Side-chain swaps in a nanobody against heme oxygenase

The target is heme oxygenase from an unclassified Solibacillus, possibly a single domain of it: MYTVTNRILVKKGMGHKMAPAFTSGKALLNWGGFHKVEVNVCTQDEAHDEMNVMMYWDTLEQFEAWRASDDFKAAHSRGSEGSGGHGESPVISNRVVISEIVAVLA

The starting nanobody, numbered sequentially rather than by an antibody scheme, is: QVQLQESGGGLVQAGGSLRLSCKASGITLGGFLTTWYRQAPGKERELVALIFGETFRKTVDSVKGRFTISRDNVQNTVYLEMNNLKPEDTAVYYCNAENLLIGFEYWGQGTQVTVSS

All structures and binding effects here are computed, not measured.

The first variant is K58T+L100F, and its predicted binding is greatly diminished. In the starting design, binder K58 forms a salt bridge with target E88, while binder L100 rests against target F22 and hydrogen-bonds through its backbone to target N6. The variant cannot be placed reliably on the target, so either the lost charge or the added bulk could be responsible. The starting design remains the parent, the best design so far.

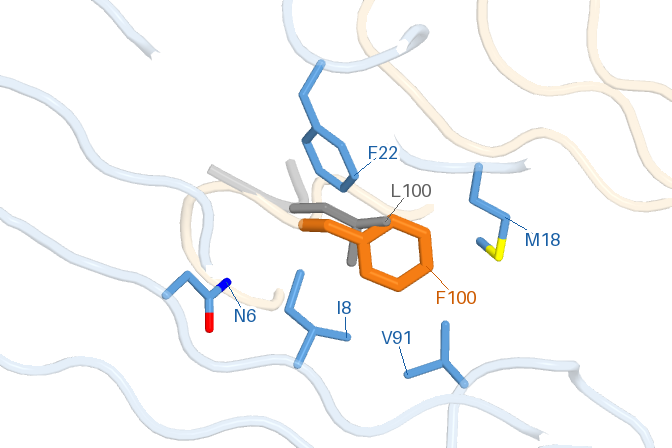
L100F beside target N6, I8, M18, F22 and V91, with the old side chain gray, the new one orange and target residues blue. These views use one predicted model apiece and draw its polar contacts as dashes; only those that persist from model to model count as bonds in the text.

With G26F+F104V, the modelled association improves, and this variant becomes the parent. Binder F104 in CDR3 touched target A75, whereas the smaller valine reaches target F72 too, perhaps because it sits closer to that helix. The new binder F26 only grazes target D71, though neither swap is tested alone.

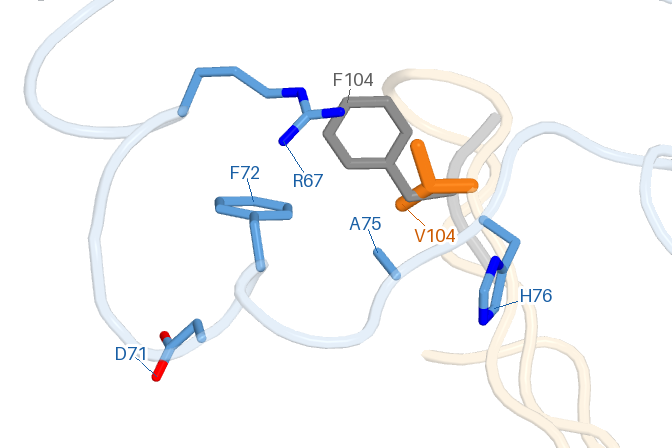
F104V among target R67, D71, F72, A75 and H76.

Per the model, L100F+V104L probably impairs recognition severely, so the parent stays. Binder L100 had nestled among target I8, F22 and V91, and binder V104 against target F72 and A75; now no dependable pose emerges. L100F has appeared in both large losses, which suggests that its pocket is too tight for a ring.

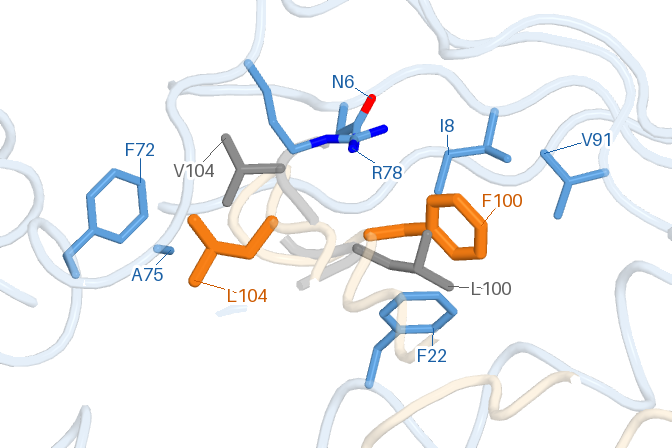
L100F+V104L with target I8, F22, F72, A75 and V91.

For F52L+F56L, the predicted call is worse. These CDR2 rings cover a largely nonpolar patch of the target. Leucine at binder 52 loses target F22, and leucine at binder 56 keeps target M14 but gives up K17, M18 and P90. Being hydrophobic seems insufficient here without the reach of a ring.

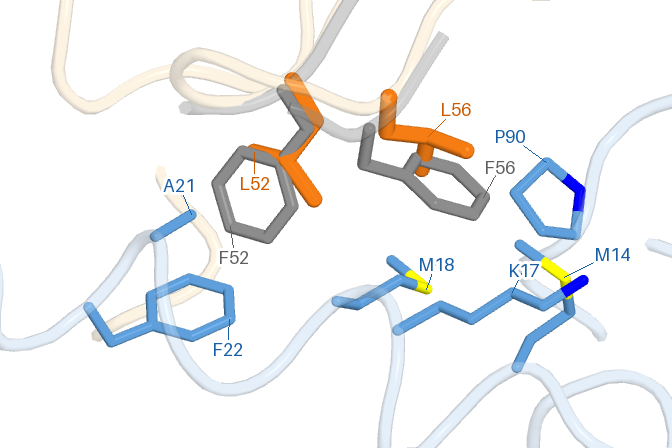
F52L+F56L facing target M14, K17, M18, A21, F22 and P90.

G30E+F32Y+L33M+I102V appears to improve predicted binding, and all four swaps pass into the new parent. Binder V102 keeps the isoleucine's contacts with target F63, W66, R67 and F72. In CDR1, E30 settles against target S24, which glycine only skimmed, while binder Y32 and M33 make glancing contacts. Framework Y37 also gains target H86. No single change clearly explains the gain.

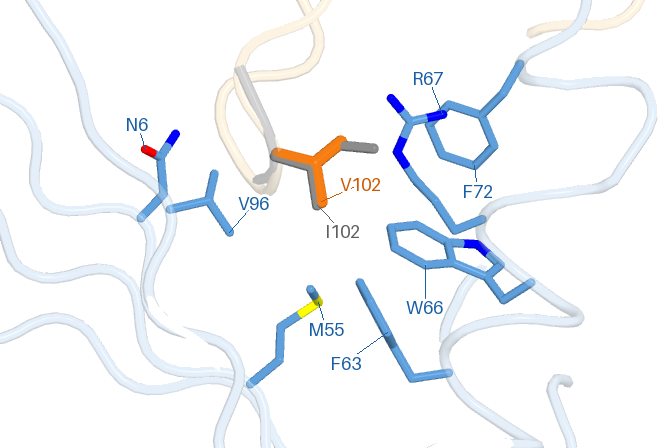
I102V surrounded by target F63, W66, R67 and F72.

I27W+L101Y+V104D+E105L is expected to weaken affinity and is not kept. Binder Y101 extends beyond the leucine's partners, target M55 and W66, to hydrogen-bond with the backbone of target F22. Binder D104 trades target F72 and H76 for a salt bridge with R67. However, binder W27 loses target D71, and binder L105 loses the glutamate's hydrogen bonds to target G79 and H86. The new contacts apparently do not repay the losses.

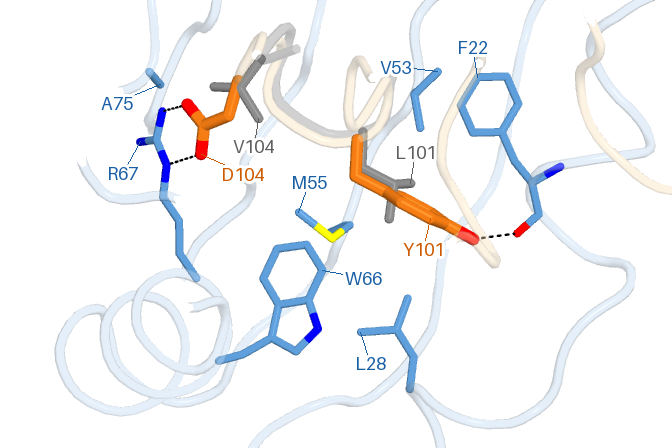
L101Y+V104D with target F22, M55, W66, R67 and A75.

The next variant is F56L+G103N, and its predicted binding is diminished. Binder N103 retains the glycine's backbone hydrogen bond with target R78 and adds bonds to target N6 and N94. Binder L56 again loses target K17 and P90. That shrinking contact is a plausible cause, although replacing a flexible glycine may also strain the loop.

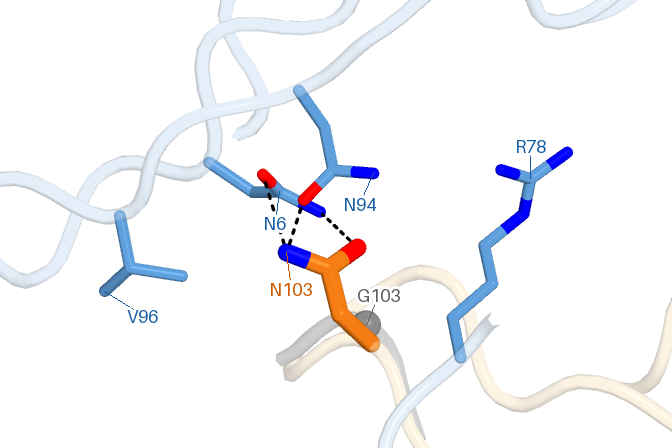
G103N near target N6, R78, N94 and V96.

With E30T+L101K, the modelled association deteriorates sharply. Binder T30 lets go of target S24, and binder K101 touches target L28 and M55 but no longer W66. Burying a charge among nonpolar side chains means stripping away its water with little in return, which is probably the larger cost.

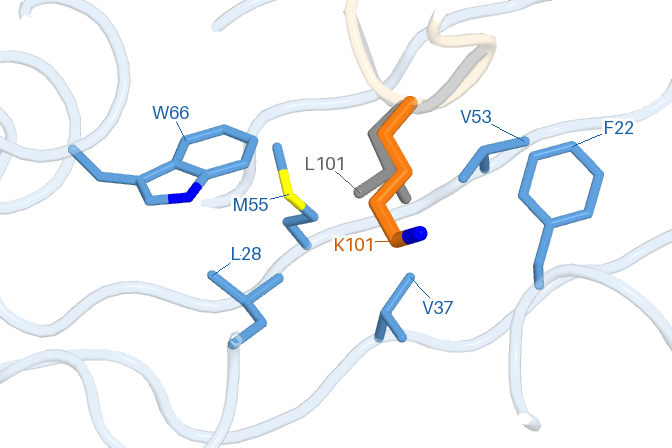
L101K among target F22, L28, V37, V53, M55 and W66.

Per the model, M33H+F52V+G103W+E105I probably does severe harm to recognition. Binder M33 made only faint contacts, but binder F52 covered target M18, A21 and F22, and binder G103 and E105 hydrogen-bonded along the target loop from H76 to G79. Without a trustworthy pose, the damage cannot be divided among the swaps.

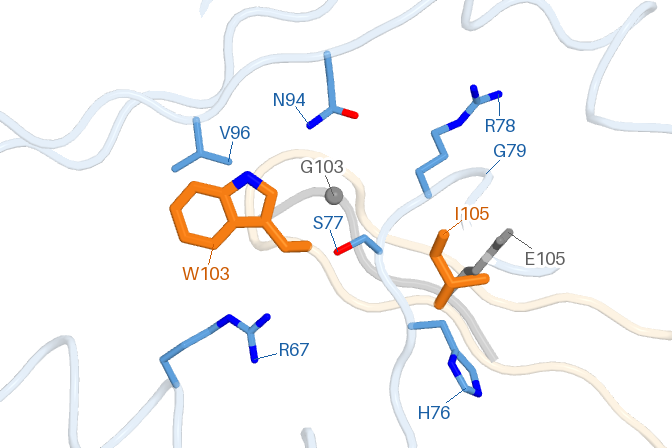
G103W+E105I laid onto the parent's pose, near target H76, S77, R78, G79 and N94.

For E54K+F56L+K58E+E105D, the predicted call is far worse. Binder K54 loses a faint touch on target S24, and binder L56 sheds target K17 and P90. Binder E58 leaves target E88, as like charges might. Binder D105 keeps its charge but loses the hydrogen bonds to target H76, G79 and H86, suggesting that the glutamate's length matters.

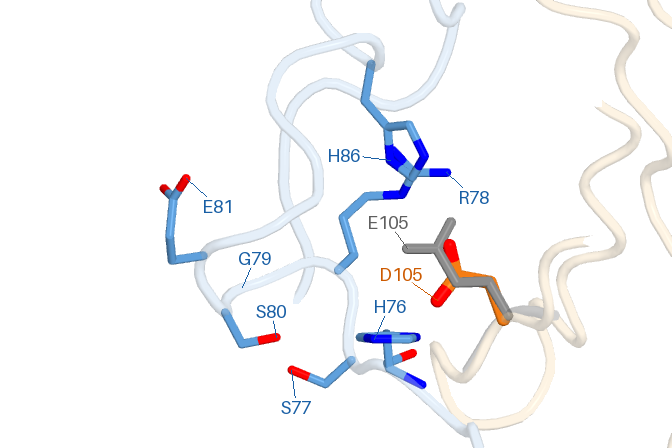
E105D beside target H76, S77, R78, G79 and H86.

L50F+F56S+L100Y+V104P appears to impair predicted binding badly, leaving the pose uncertain. In the parent, binder L50 and F56 share target P90, binder L100 meets target F22 and V91, and binder V104 meets target F72, A75 and H76. A ring at 100 again accompanies a large loss, but serine also removes nonpolar surface and proline constrains the backbone.

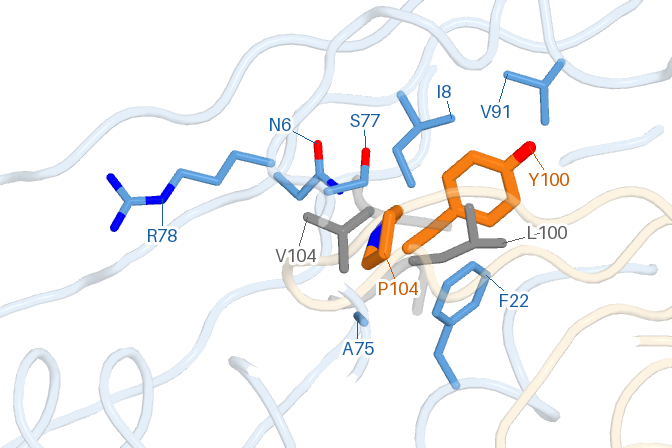
L100Y+V104P with target N6, F22, A75, R78 and V91.

F56Y+N99M is expected to weaken affinity greatly, and it too yields no convincing complex. Binder F56 had lain across target M14, K17, M18 and P90, while binder N99 only brushed target W66 and F72. The added hydroxyl may suit that patch poorly, or methionine may disturb the shape of CDR3; the contacts do not settle it.

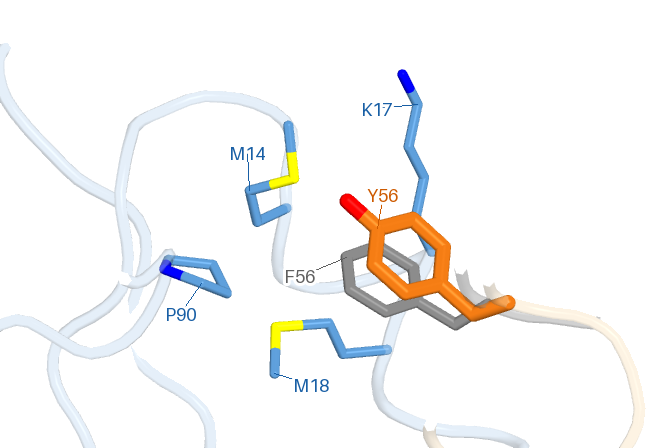
F56Y laid onto the parent's pose, against target M14, K17, M18 and P90.

In variant K58L+Y106V, predicted binding is enhanced, making it the new parent. Binder 58 moves from target E88 to P90, a natural nonpolar partner for leucine. Binder V106 gives up the tyrosine's hydrogen bond to the target D71 backbone and scarcely reaches target A74, while binder N99 gains target F72. Better packing elsewhere may outweigh what the tyrosine supplied.

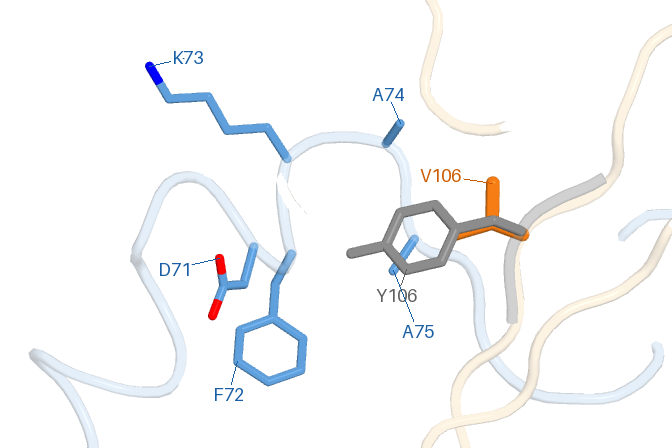
Y106V alongside target D71, F72, K73, A74 and A75.

With L101R+E105D, the modelled association deteriorates, and the parent stands. Binder R101 keeps target M55 and W66, adds V53 and F22, and hydrogen-bonds to the latter's backbone, yet it brings a charge into nonpolar surroundings. Binder D105 again drops the bonds to target H76, G79 and H86. Either could account for the decline.

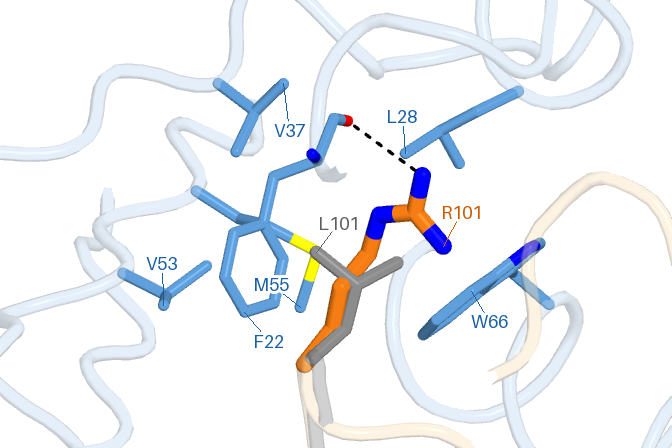
L101R among target F22, V53, M55 and W66.

Per the model, E98R+L101F probably impairs recognition heavily. Binder F101 adds target F22 and V53 to the leucine's contacts, but reversing the charge at binder 98 removes the salt bridge with target R78. The nanobody shifts, and its G103 loses the backbone bond to that same arginine, which suggests that target R78 anchors CDR3.

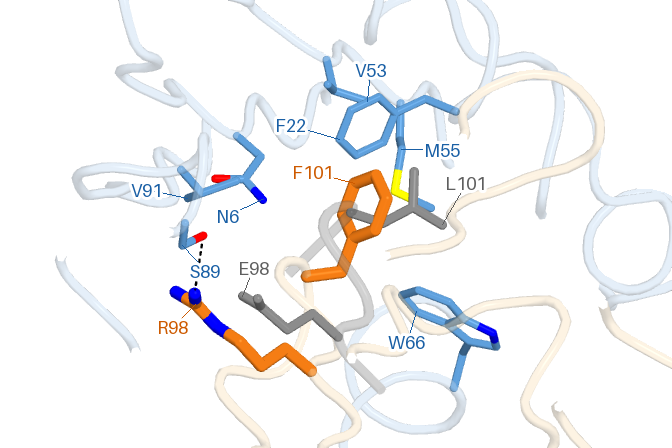
E98R+L101F with target F22, V53, M55, W66, S89 and V91.

For L101I+V104D+E105D+V106Y, the predicted call is far worse. Binder I101 exchanges target W66 for F22 and V53, binder D104 gains a salt bridge with target R67, and binder Y106 bonds to the backbone of target D71 and F72. Meanwhile, binder D105 has no stable contact and binder G103 loses target R78. Releasing that target loop likely costs more than the additions provide.

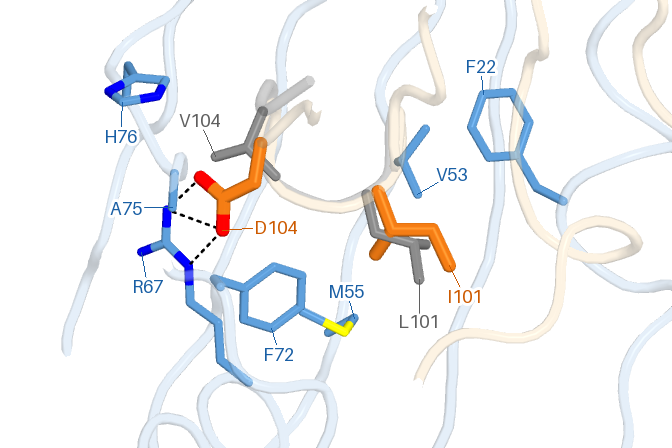
L101I+V104D with target F22, V53, M55, R67, F72 and A75.

The best design overall carries G26F+G30E+F32Y+L33M+K58L+I102V+F104V+Y106V. It is predicted to bind far better than the start, with a confidently modelled interface. Its sequence is: QVQLQESGGGLVQAGGSLRLSCKASFITLEGYMTTWYRQAPGKERELVALIFGETFRLTVDSVKGRFTISRDNVQNTVYLEMNNLKPEDTAVYYCNAENLLVGVEVWGQGTQVTVSS

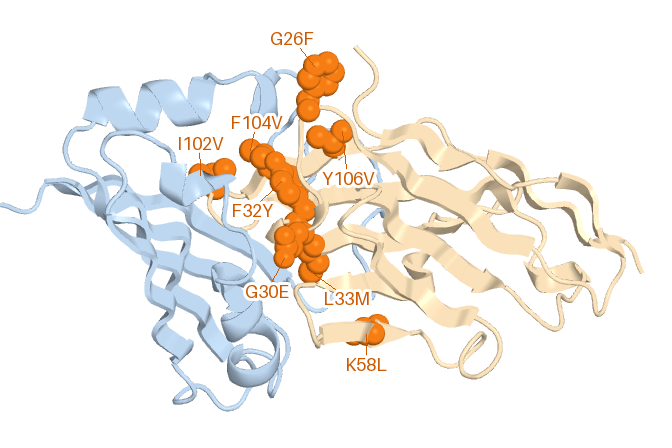
The final complex, with the target pale blue, the binder pale orange and side chains that differ from the start as orange spheres.

For this target, the predictions favor compact nonpolar side chains in CDR3: binder L100 against target F22 and V91, binder L101 against target M55 and W66, binder V102 against target F63 and W66, and binder V104 against target F72 and A75. They also favor a polar grip on the target's loop, with binder E98 and G103 holding target R78 and binder E105 bonding to target H76, G79 and H86. In CDR2, they prefer phenylalanines at 52 and 56 over the patch around target M18, and leucines at 50 and 58 beside target P90.

Because swaps always came in groups, the warnings are inferences. On the binder, the predictions disfavor rings at 100, charge or extra bulk at 101, aspartate at 104, smaller side chains at 52 and 56, and replacing E98, G103 or E105. Variants that gain new contacts while loosening the hold on the loop around target R78 consistently fare worse.